The target is a DUF2378 family protein from Sandaracinus amylolyticus.

Target sequence: MTVAEEPRIASAVVSGVRRTLIDLGQWPRVRARAIARMPKVRSWIDSALDGSWCPVAYHIVILESVAAEYGDDGIAAFGRARLLDNMSGGVLSPILRSWMRSYGGAPGHLLRVSPHVWRAVTRDLGRMVVVEMGERATRFRIEEMPEEARRCVAWHRFLEGYGVALLEAGSYPGAHVEISLGETPRQLEGSVRW

Starting binder: MTREEVEERAGRIIVNYFHDLADGDEADAERRMERRLRALLEDIRDDPNWEPHAGAAQYQLSLFFPDRNGRLIRSLLDDFIEEHRR

The predicted pose of the binder on its target:
């Protein structure tokens, strides 16, 4: 791992991936496929969270392995399970519970701060911009996104599942989240309705 | 204070910080975060469990700030620990 230019995500955000996959009954197959595709991920998967940065490529190989073994339904279920884990007892739970207590009933407020959260917990993974904020809908995009992350369809489906679960936790059970490729290279687009 | 109360308050500091950033004044958001963190540290100052509580606050705050505001948070916590041990 070099110092600069590698896209990365804060390790705390991906903490508990193994636990979640075990809870879903997905761990043995996903682990085996991820290691077969990227042997380096073995030591990351089995090690404790160290509070540093995780190369986004490790996260991508896990997401792609879930999608390959269990399809779109499996990756969406994994996204939902990651939100629920983060809310209940993961390392982020004090922060997420506090956030949902204060703003869970106002998804527009949650989405208005999302660009700052993205900037805080990612490096070299693009810049999030809210492009339209409606009463019950928001559109956003991530600009300058590395193509390997942008094209990761498994990540799109993961984020949709995670986002729906987040909005359901805020009492919006009819929420819809759609992640799609942007019109120009290196852009990813999202829309949220609640 | 209990450990859970410290962790919850650290979480609120982070939540408030991101909403202060969304209001558009990063320098003010950082000043407010520092004030709230110092207030938390003062509230645990005389607690028999001050050191593990300061550590819990540091851990929670650093989860979202692995490098940028992590230096500010570490500096504030290091100063608190140094002062308390004297």
């Amino acid at each position: 791992m070099t110092v600069a230019e590698e896209p990365r995500i804060a390790s705390a955000v991906v903490s508990g991936v193994r636990r979640t996959l075990i809870d879903l009954g997905q761990w043995p197959r996903v682990r085996a496929r991820a290691i077969a595709r990227m042997p380096k991920v073995r030591s990351w998967i089995d090690s404790a969270l160290d509070g540093s940065w995780c190369p986004v490529a490790y996260h991508i190989v896990i997401l792609e392995s879930v999608a390959a073994e269990y399809g779109d339904d499996g990756i969406a279920a994994f996204g939902r399970a990651r939100l629920l884990d983060n809310m209940s007892g993961g390392v982020l739970s004090p922060i997420l519970r506090s956030w949902m207590r204060s703003y869970g009933g106002a998804p527009g407020h949650l989405l208005r701060v999302s660009p700052h959260v993205w900037r805080a917990v990612t490096r070299d993974l693009g810049r999030m911009v809210v492009v339209e904020m409606g009463e019950r809908a928001t559109r956003f995009r991530i600009e300058e996104m590395p193509e390997e992350a942008r094209r990761c369809v498994a990540w799109h489906r993961f984020l949709e599942g995670y986002g729906v679960a987040l909005l359901e936790a805020g009492s919006y059970p009819g929420a819809h989240v759609e992640i799609s490729l942007g019109e120009t290279p290196r852009q990813l687009e999202g829309s949220v309705r609640w | 204070m209990t450990r859970e109360e410290v962790e919850e308050r650290a979480g609120r500091i982070i939540v408030n910080y991101f909403h202060d950033l969304a209001d558009g004044d990063e320098a003010d958001a950082e000043r407010r975060m520092e004030r709230r963190l110092r207030a938390l540290l003062e509230d645990i100052r005389d607690d028999p469990n001050w050191e593990p509580h300061a550590g819990a606050a540091q851990y929670q705050l650093s989860l979202f700030f692995p490098d940028r505001n992590g230096r500010l948070i570490r500096s504030l916590l290091d100063d608190f620990i140094e002062e308390h041990r004297r």

All structures and binding outcomes here are computed predictions, not measurements.

My colleague expects weaker binding when the starting binder takes I to R at position 14 and E to N at 26. Is that so?

Result: Yes, predicted binding falls sharply. In the starting design, I14 on the binder's first helix rests against target I95, and E26 on its second forms a salt bridge with target R119. The variant cannot be placed reliably, but a charge beside a hydrophobic residue and a lost pairing are both plausible costs.

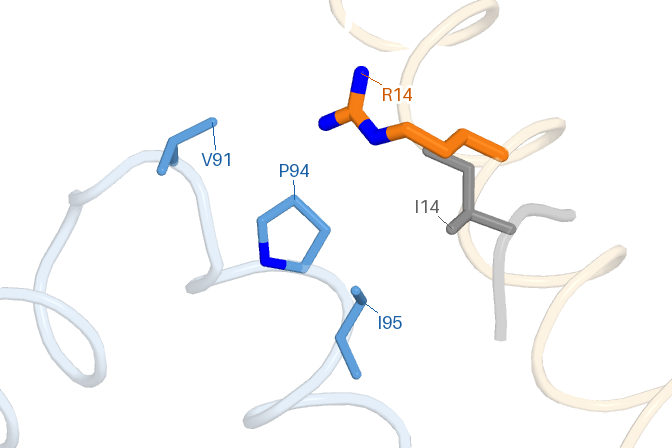
Binder I to R at position 14 near target V91, P94 and I95, with the old side chain gray, the new one orange and the target blue. Each close-up shows one of several predicted models, with close polar atoms joined by dashes; only those that persist from model to model count as bonds in the text.

Briefly: L to F at positions 21 and 63, and binding?

Result: Predicted to suffer. On the first helix, F21 loses the leucine's contact with target H116. On the third, F63 keeps target V91 but trades A12 for A10 and V121. Binder residues 66 and 67 also leave target W53, suggesting that the added bulk disturbs the fit.

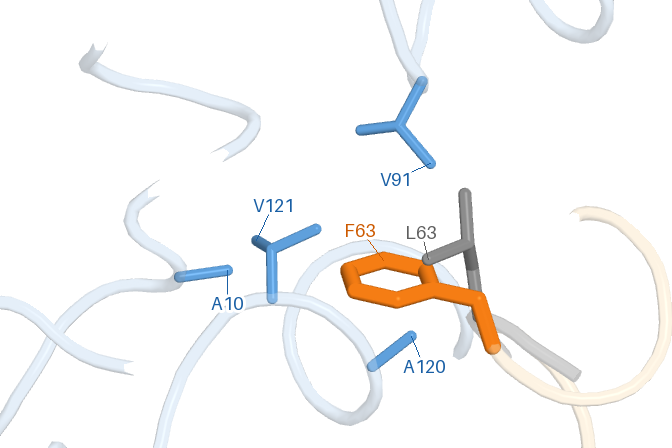
L to F at position 63 near target A10, V91 and V121, with the old binder overlaid on the new pose.

Tell me whether F to Y at position 18, Y to T at 59 and P to R at 66 leave binding better or worse.

Result: Worse, as modelled. First-helix F18 lies against target H116, V117 and A120; of these, tyrosine keeps only H116, while hydrogen bonding to R119. T59 loses a faint contact with target V91. In the binder's loop, R66 gives up packing on target W53 and approaches R123, which may repel it.

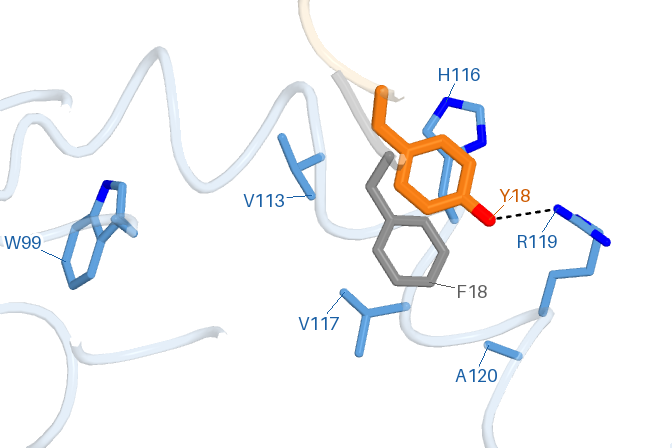
F to Y at position 18 near target H116, V117, R119 and A120.

Does E to Q at position 7 with L to I at 63 weaken binding, as my colleague thinks?

Result: No, predicted binding is comparable, and the starting design remains the incumbent. First-helix Q7 meets target P94 as glutamate does, so the charge seems dispensable. I63, similar to leucine in size and character, keeps target A12 and V91 and adds L92.

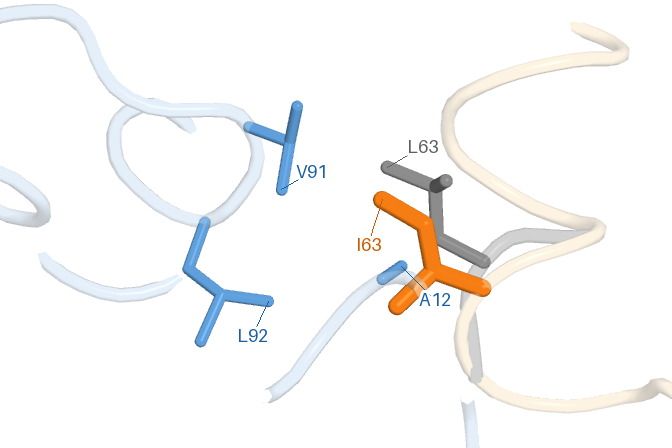
L to I at position 63 near target A12, V91 and L92.

In short: V to A at position 15, F to A at 18 and F to M at 64?

Result: A large predicted loss. First-helix residue 15 shifts from target S98, W99 and Y103 to P94 and I95, while A18 only grazes V113 and H116. Third-helix M64 keeps target V121 but exchanges L92 and I95 for V91. The alanines probably leave hydrophobic surface uncovered, though no mutation is tested alone.

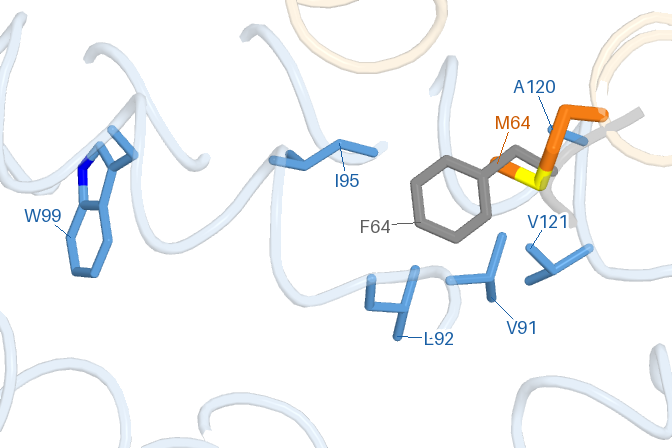
F to M at position 64 near target V91, L92, I95 and V121.

Is binding better or worse with L to S at position 63 and F to V at 64?

Result: Better, by prediction, and this becomes the incumbent. S63 keeps target V91 but loses A12. V64 only brushes target L92, I95 and V121, where phenylalanine packs. The thinner contacts do not explain the gain; smaller side chains may let the third helix settle more comfortably.

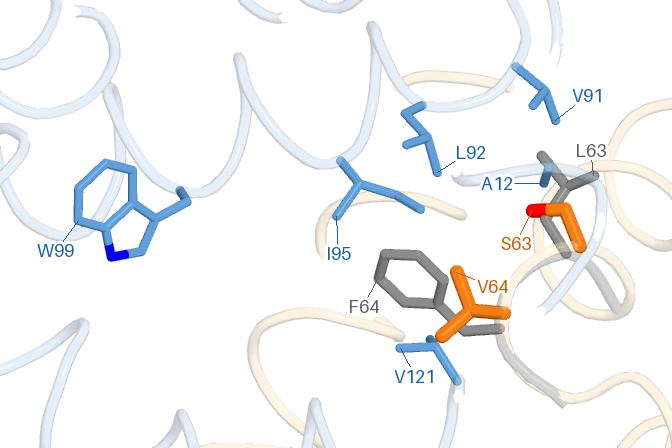
L to S at position 63 and F to V at 64 near target A12, V91, L92 and I95.

My colleague thinks E to K at position 26 with F to Q at 65 binds more poorly than the incumbent. Do you agree?

Result: Yes, that is the prediction. The incumbent's E26 only just reaches target R119, and K26, sharing the arginine's charge, makes no lasting contact. Loop residue 65 still meets target A120, but polar glutamine may suit that methyl group less well.

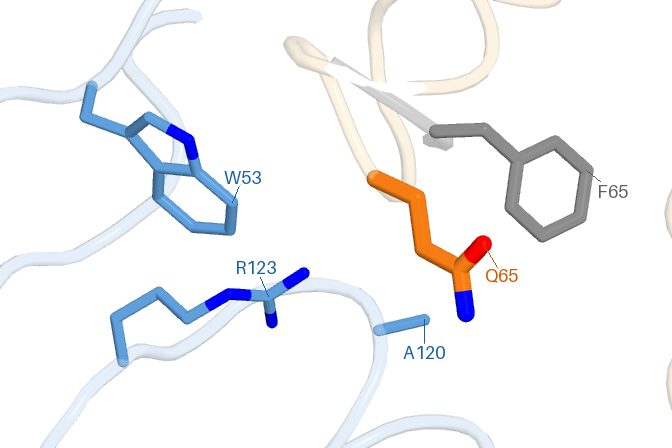
F to Q at position 65 near target W53, A120 and R123.

Briefly: L to V at position 21 and F to Y at 65?

Result: Predicted binding is badly impaired. V21 still meets target H116 and Y65 still meets A120, although binder A22 loses target R112. So small a contact change hardly explains the drop. Valine's lower helix preference could contribute.

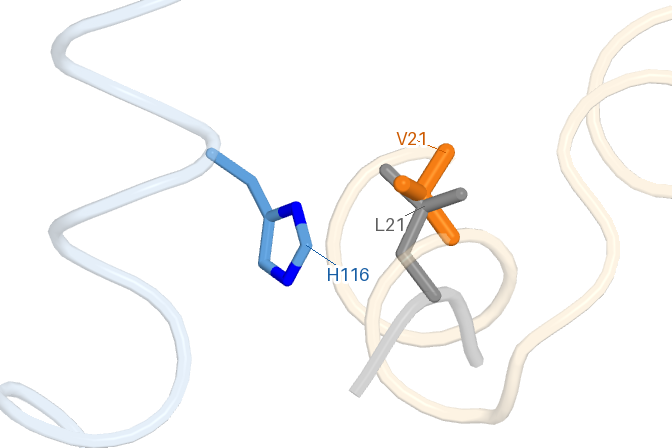
L to V at position 21 beside target H116.

Tell me how binding fares with G to Y at position 11 and V to Q at 15.

Result: Far worse in the model, with no dependable pose. In the incumbent, first-helix G11 skims target P94, I95 and S98, perhaps leaving no room for a ring. V15 nestles against target I95, S98, W99 and Y103, a largely hydrophobic patch likely to disfavor an amide.

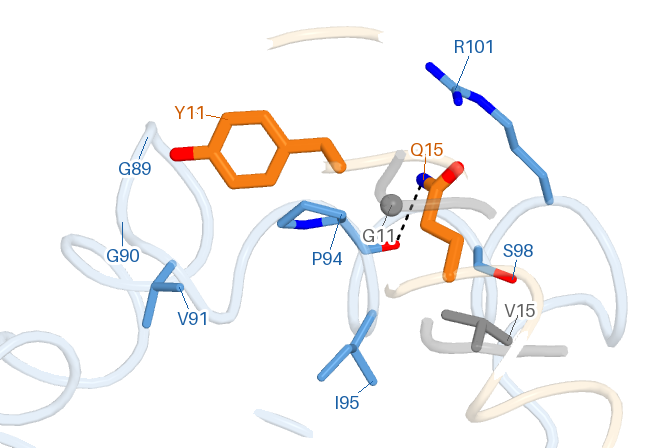
G to Y at position 11 and V to Q at 15 near target P94, I95 and S98.

Is my colleague right that Y to R at position 59, Q to V at 60 and P to N at 66 weaken binding?

Result: No, predicted binding strengthens, and the new incumbent carries all three. On the third helix, R59 retains only light contact with target V91. V60 keeps target P94 but loses glutamine's hydrogen bond to the V91 backbone. N66 meets target S52 and W53 as proline does, while binder D67 leaves W53. Valine may suit the nonpolar P94 ring, but the contacts give no clear cause.

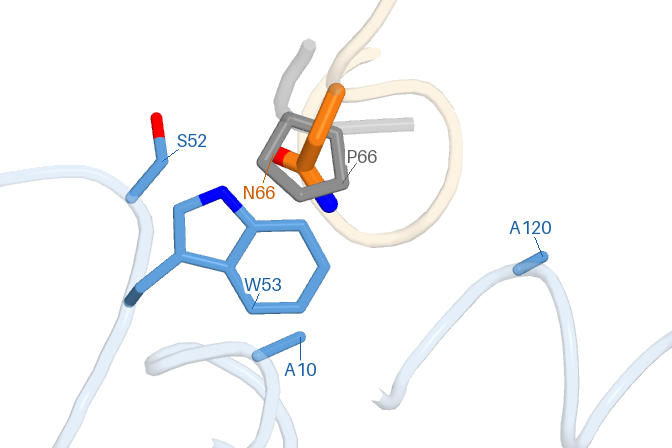
P to N at position 66 near target S52 and W53.

In brief: R to A at position 12, I to Y at 14 and L to Y at 21?

Result: A steep predicted decline. First-helix R12 grazes target S98 and S102, whereas A12 makes a backbone hydrogen bond to S98. The tyrosines keep target I95 and H116, respectively, but binder D67 loses its salt bridge with target R123. The larger rings may shift the binder.

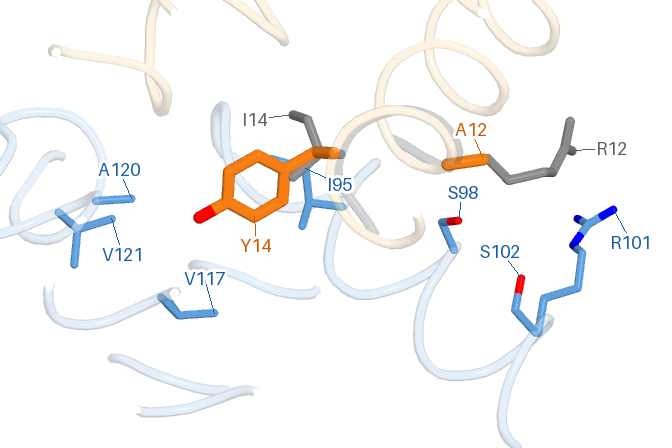
R to A at position 12 and I to Y at 14 near target I95, S98 and S102.

Do H to Q at position 19 and D to Y at 67 leave binding better or worse?

Result: Worse, as computed. First-helix H19 packs against target Y103 and V113; glutamine hydrogen bonds to Y103 but loses V113. Uncharged Y67 cannot keep the salt bridge with target R123, and binder N66 leaves target W53. Any of these losses could matter.

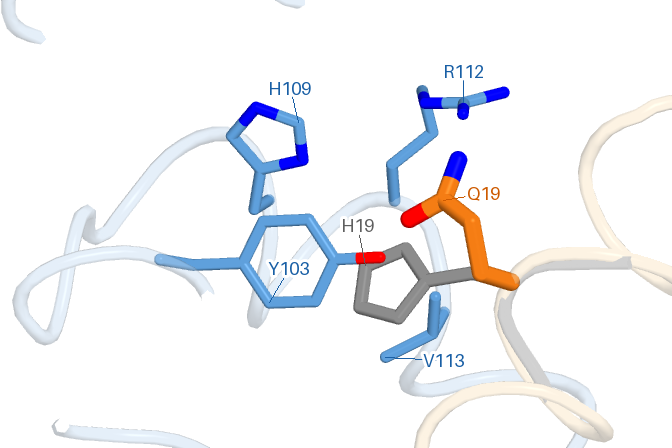
H to Q at position 19 near target Y103, H109 and V113.

My colleague suspects that E to Q at position 7, E to D at 8 and R to Q at 12 impair binding. Your opinion?

Result: No, predicted binding is similar, and the incumbent stays. Q7 keeps target P94. First-helix D8 preserves the salt bridge with target R101 and adds R97, while Q12 hydrogen bonds to target S98 and S102. The extra polar contacts may merely replace interactions with water.

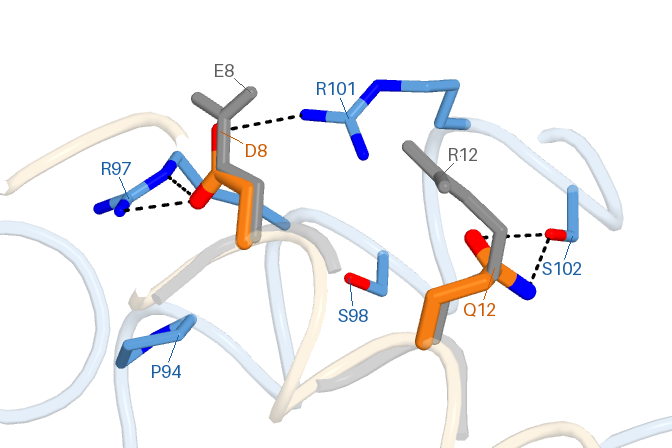
E to D at position 8 and R to Q at 12 near target R97, S98, R101 and S102.

Briefly: E to D at position 8, D to R at 46 and L to V at 77?

Result: Little predicted effect, so none is kept. D8 again pairs with target R97 as well as R101, suggesting either acid serves. Positions 46, in a binder loop, and 77, on its fourth helix, make no persistent target contact before or after.

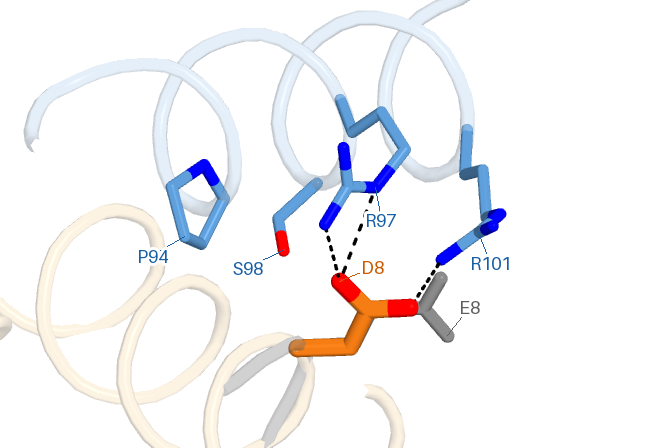
E to D at position 8 near target R97 and R101.

Tell me whether N to F at position 16 with F to Y at 18 helps or hurts.

Result: It hurts predicted binding. First-helix F16 packs against target Y103, which asparagine only brushes, and Y18 keeps phenylalanine's contacts with target V113, H116, V117 and A120. The contacts do not explain the loss, but both variants with Y18 fare worse, so its hydroxyl may be unwelcome.

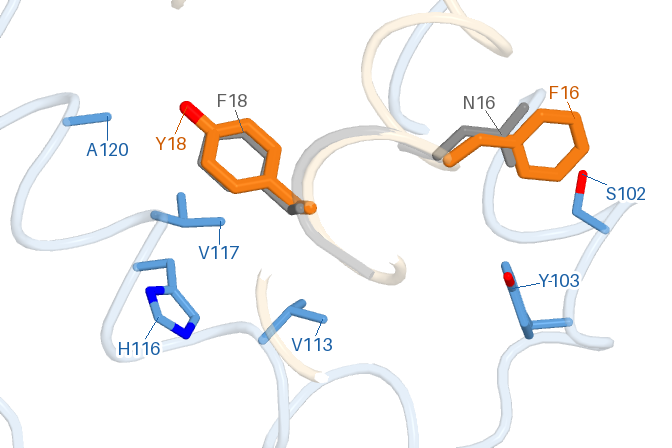
N to F at position 16 and F to Y at 18 near target Y103, V113, H116 and V117.

The best design comes from round ten. It carries binder R59, V60, S63, V64 and N66, has a confidently modelled interface, and is predicted to bind better than the start.

Final binder: MTREEVEERAGRIIVNYFHDLADGDEADAERRMERRLRALLEDIRDDPNWEPHAGAAQRVLSSVFNDRNGRLIRSLLDDFIEEHRR

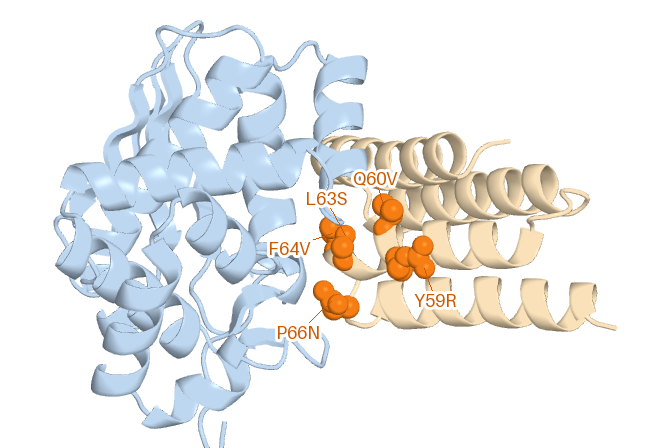
The final complex, with the target pale blue, the binder pale orange and side chains that differ from the start as orange spheres.

What does this target want from a binder?

The predictions favor a largely hydrophobic first-helix face against the target's helices: binder I14 on target I95, V15 on S98, W99 and Y103, F18 on V113, H116, V117 and A120, H19 on Y103 and V113, and L21 on H116. Acids at binder positions 8, 23 and 67 pair with target R101, R112 and R123. Smaller side chains at binder 60, 63 and 64 appear to suit the surface around target V91 and P94, with N66 against W53.

The predictions disfavor replacing binder G11, I14, V15, F18, H19, L21 or F65, removing the acid at 26 or 67, and placing a positive charge near target R123. Because mutations come in groups, each single-position preference is an inference, and more contacts do not reliably mean better predicted binding.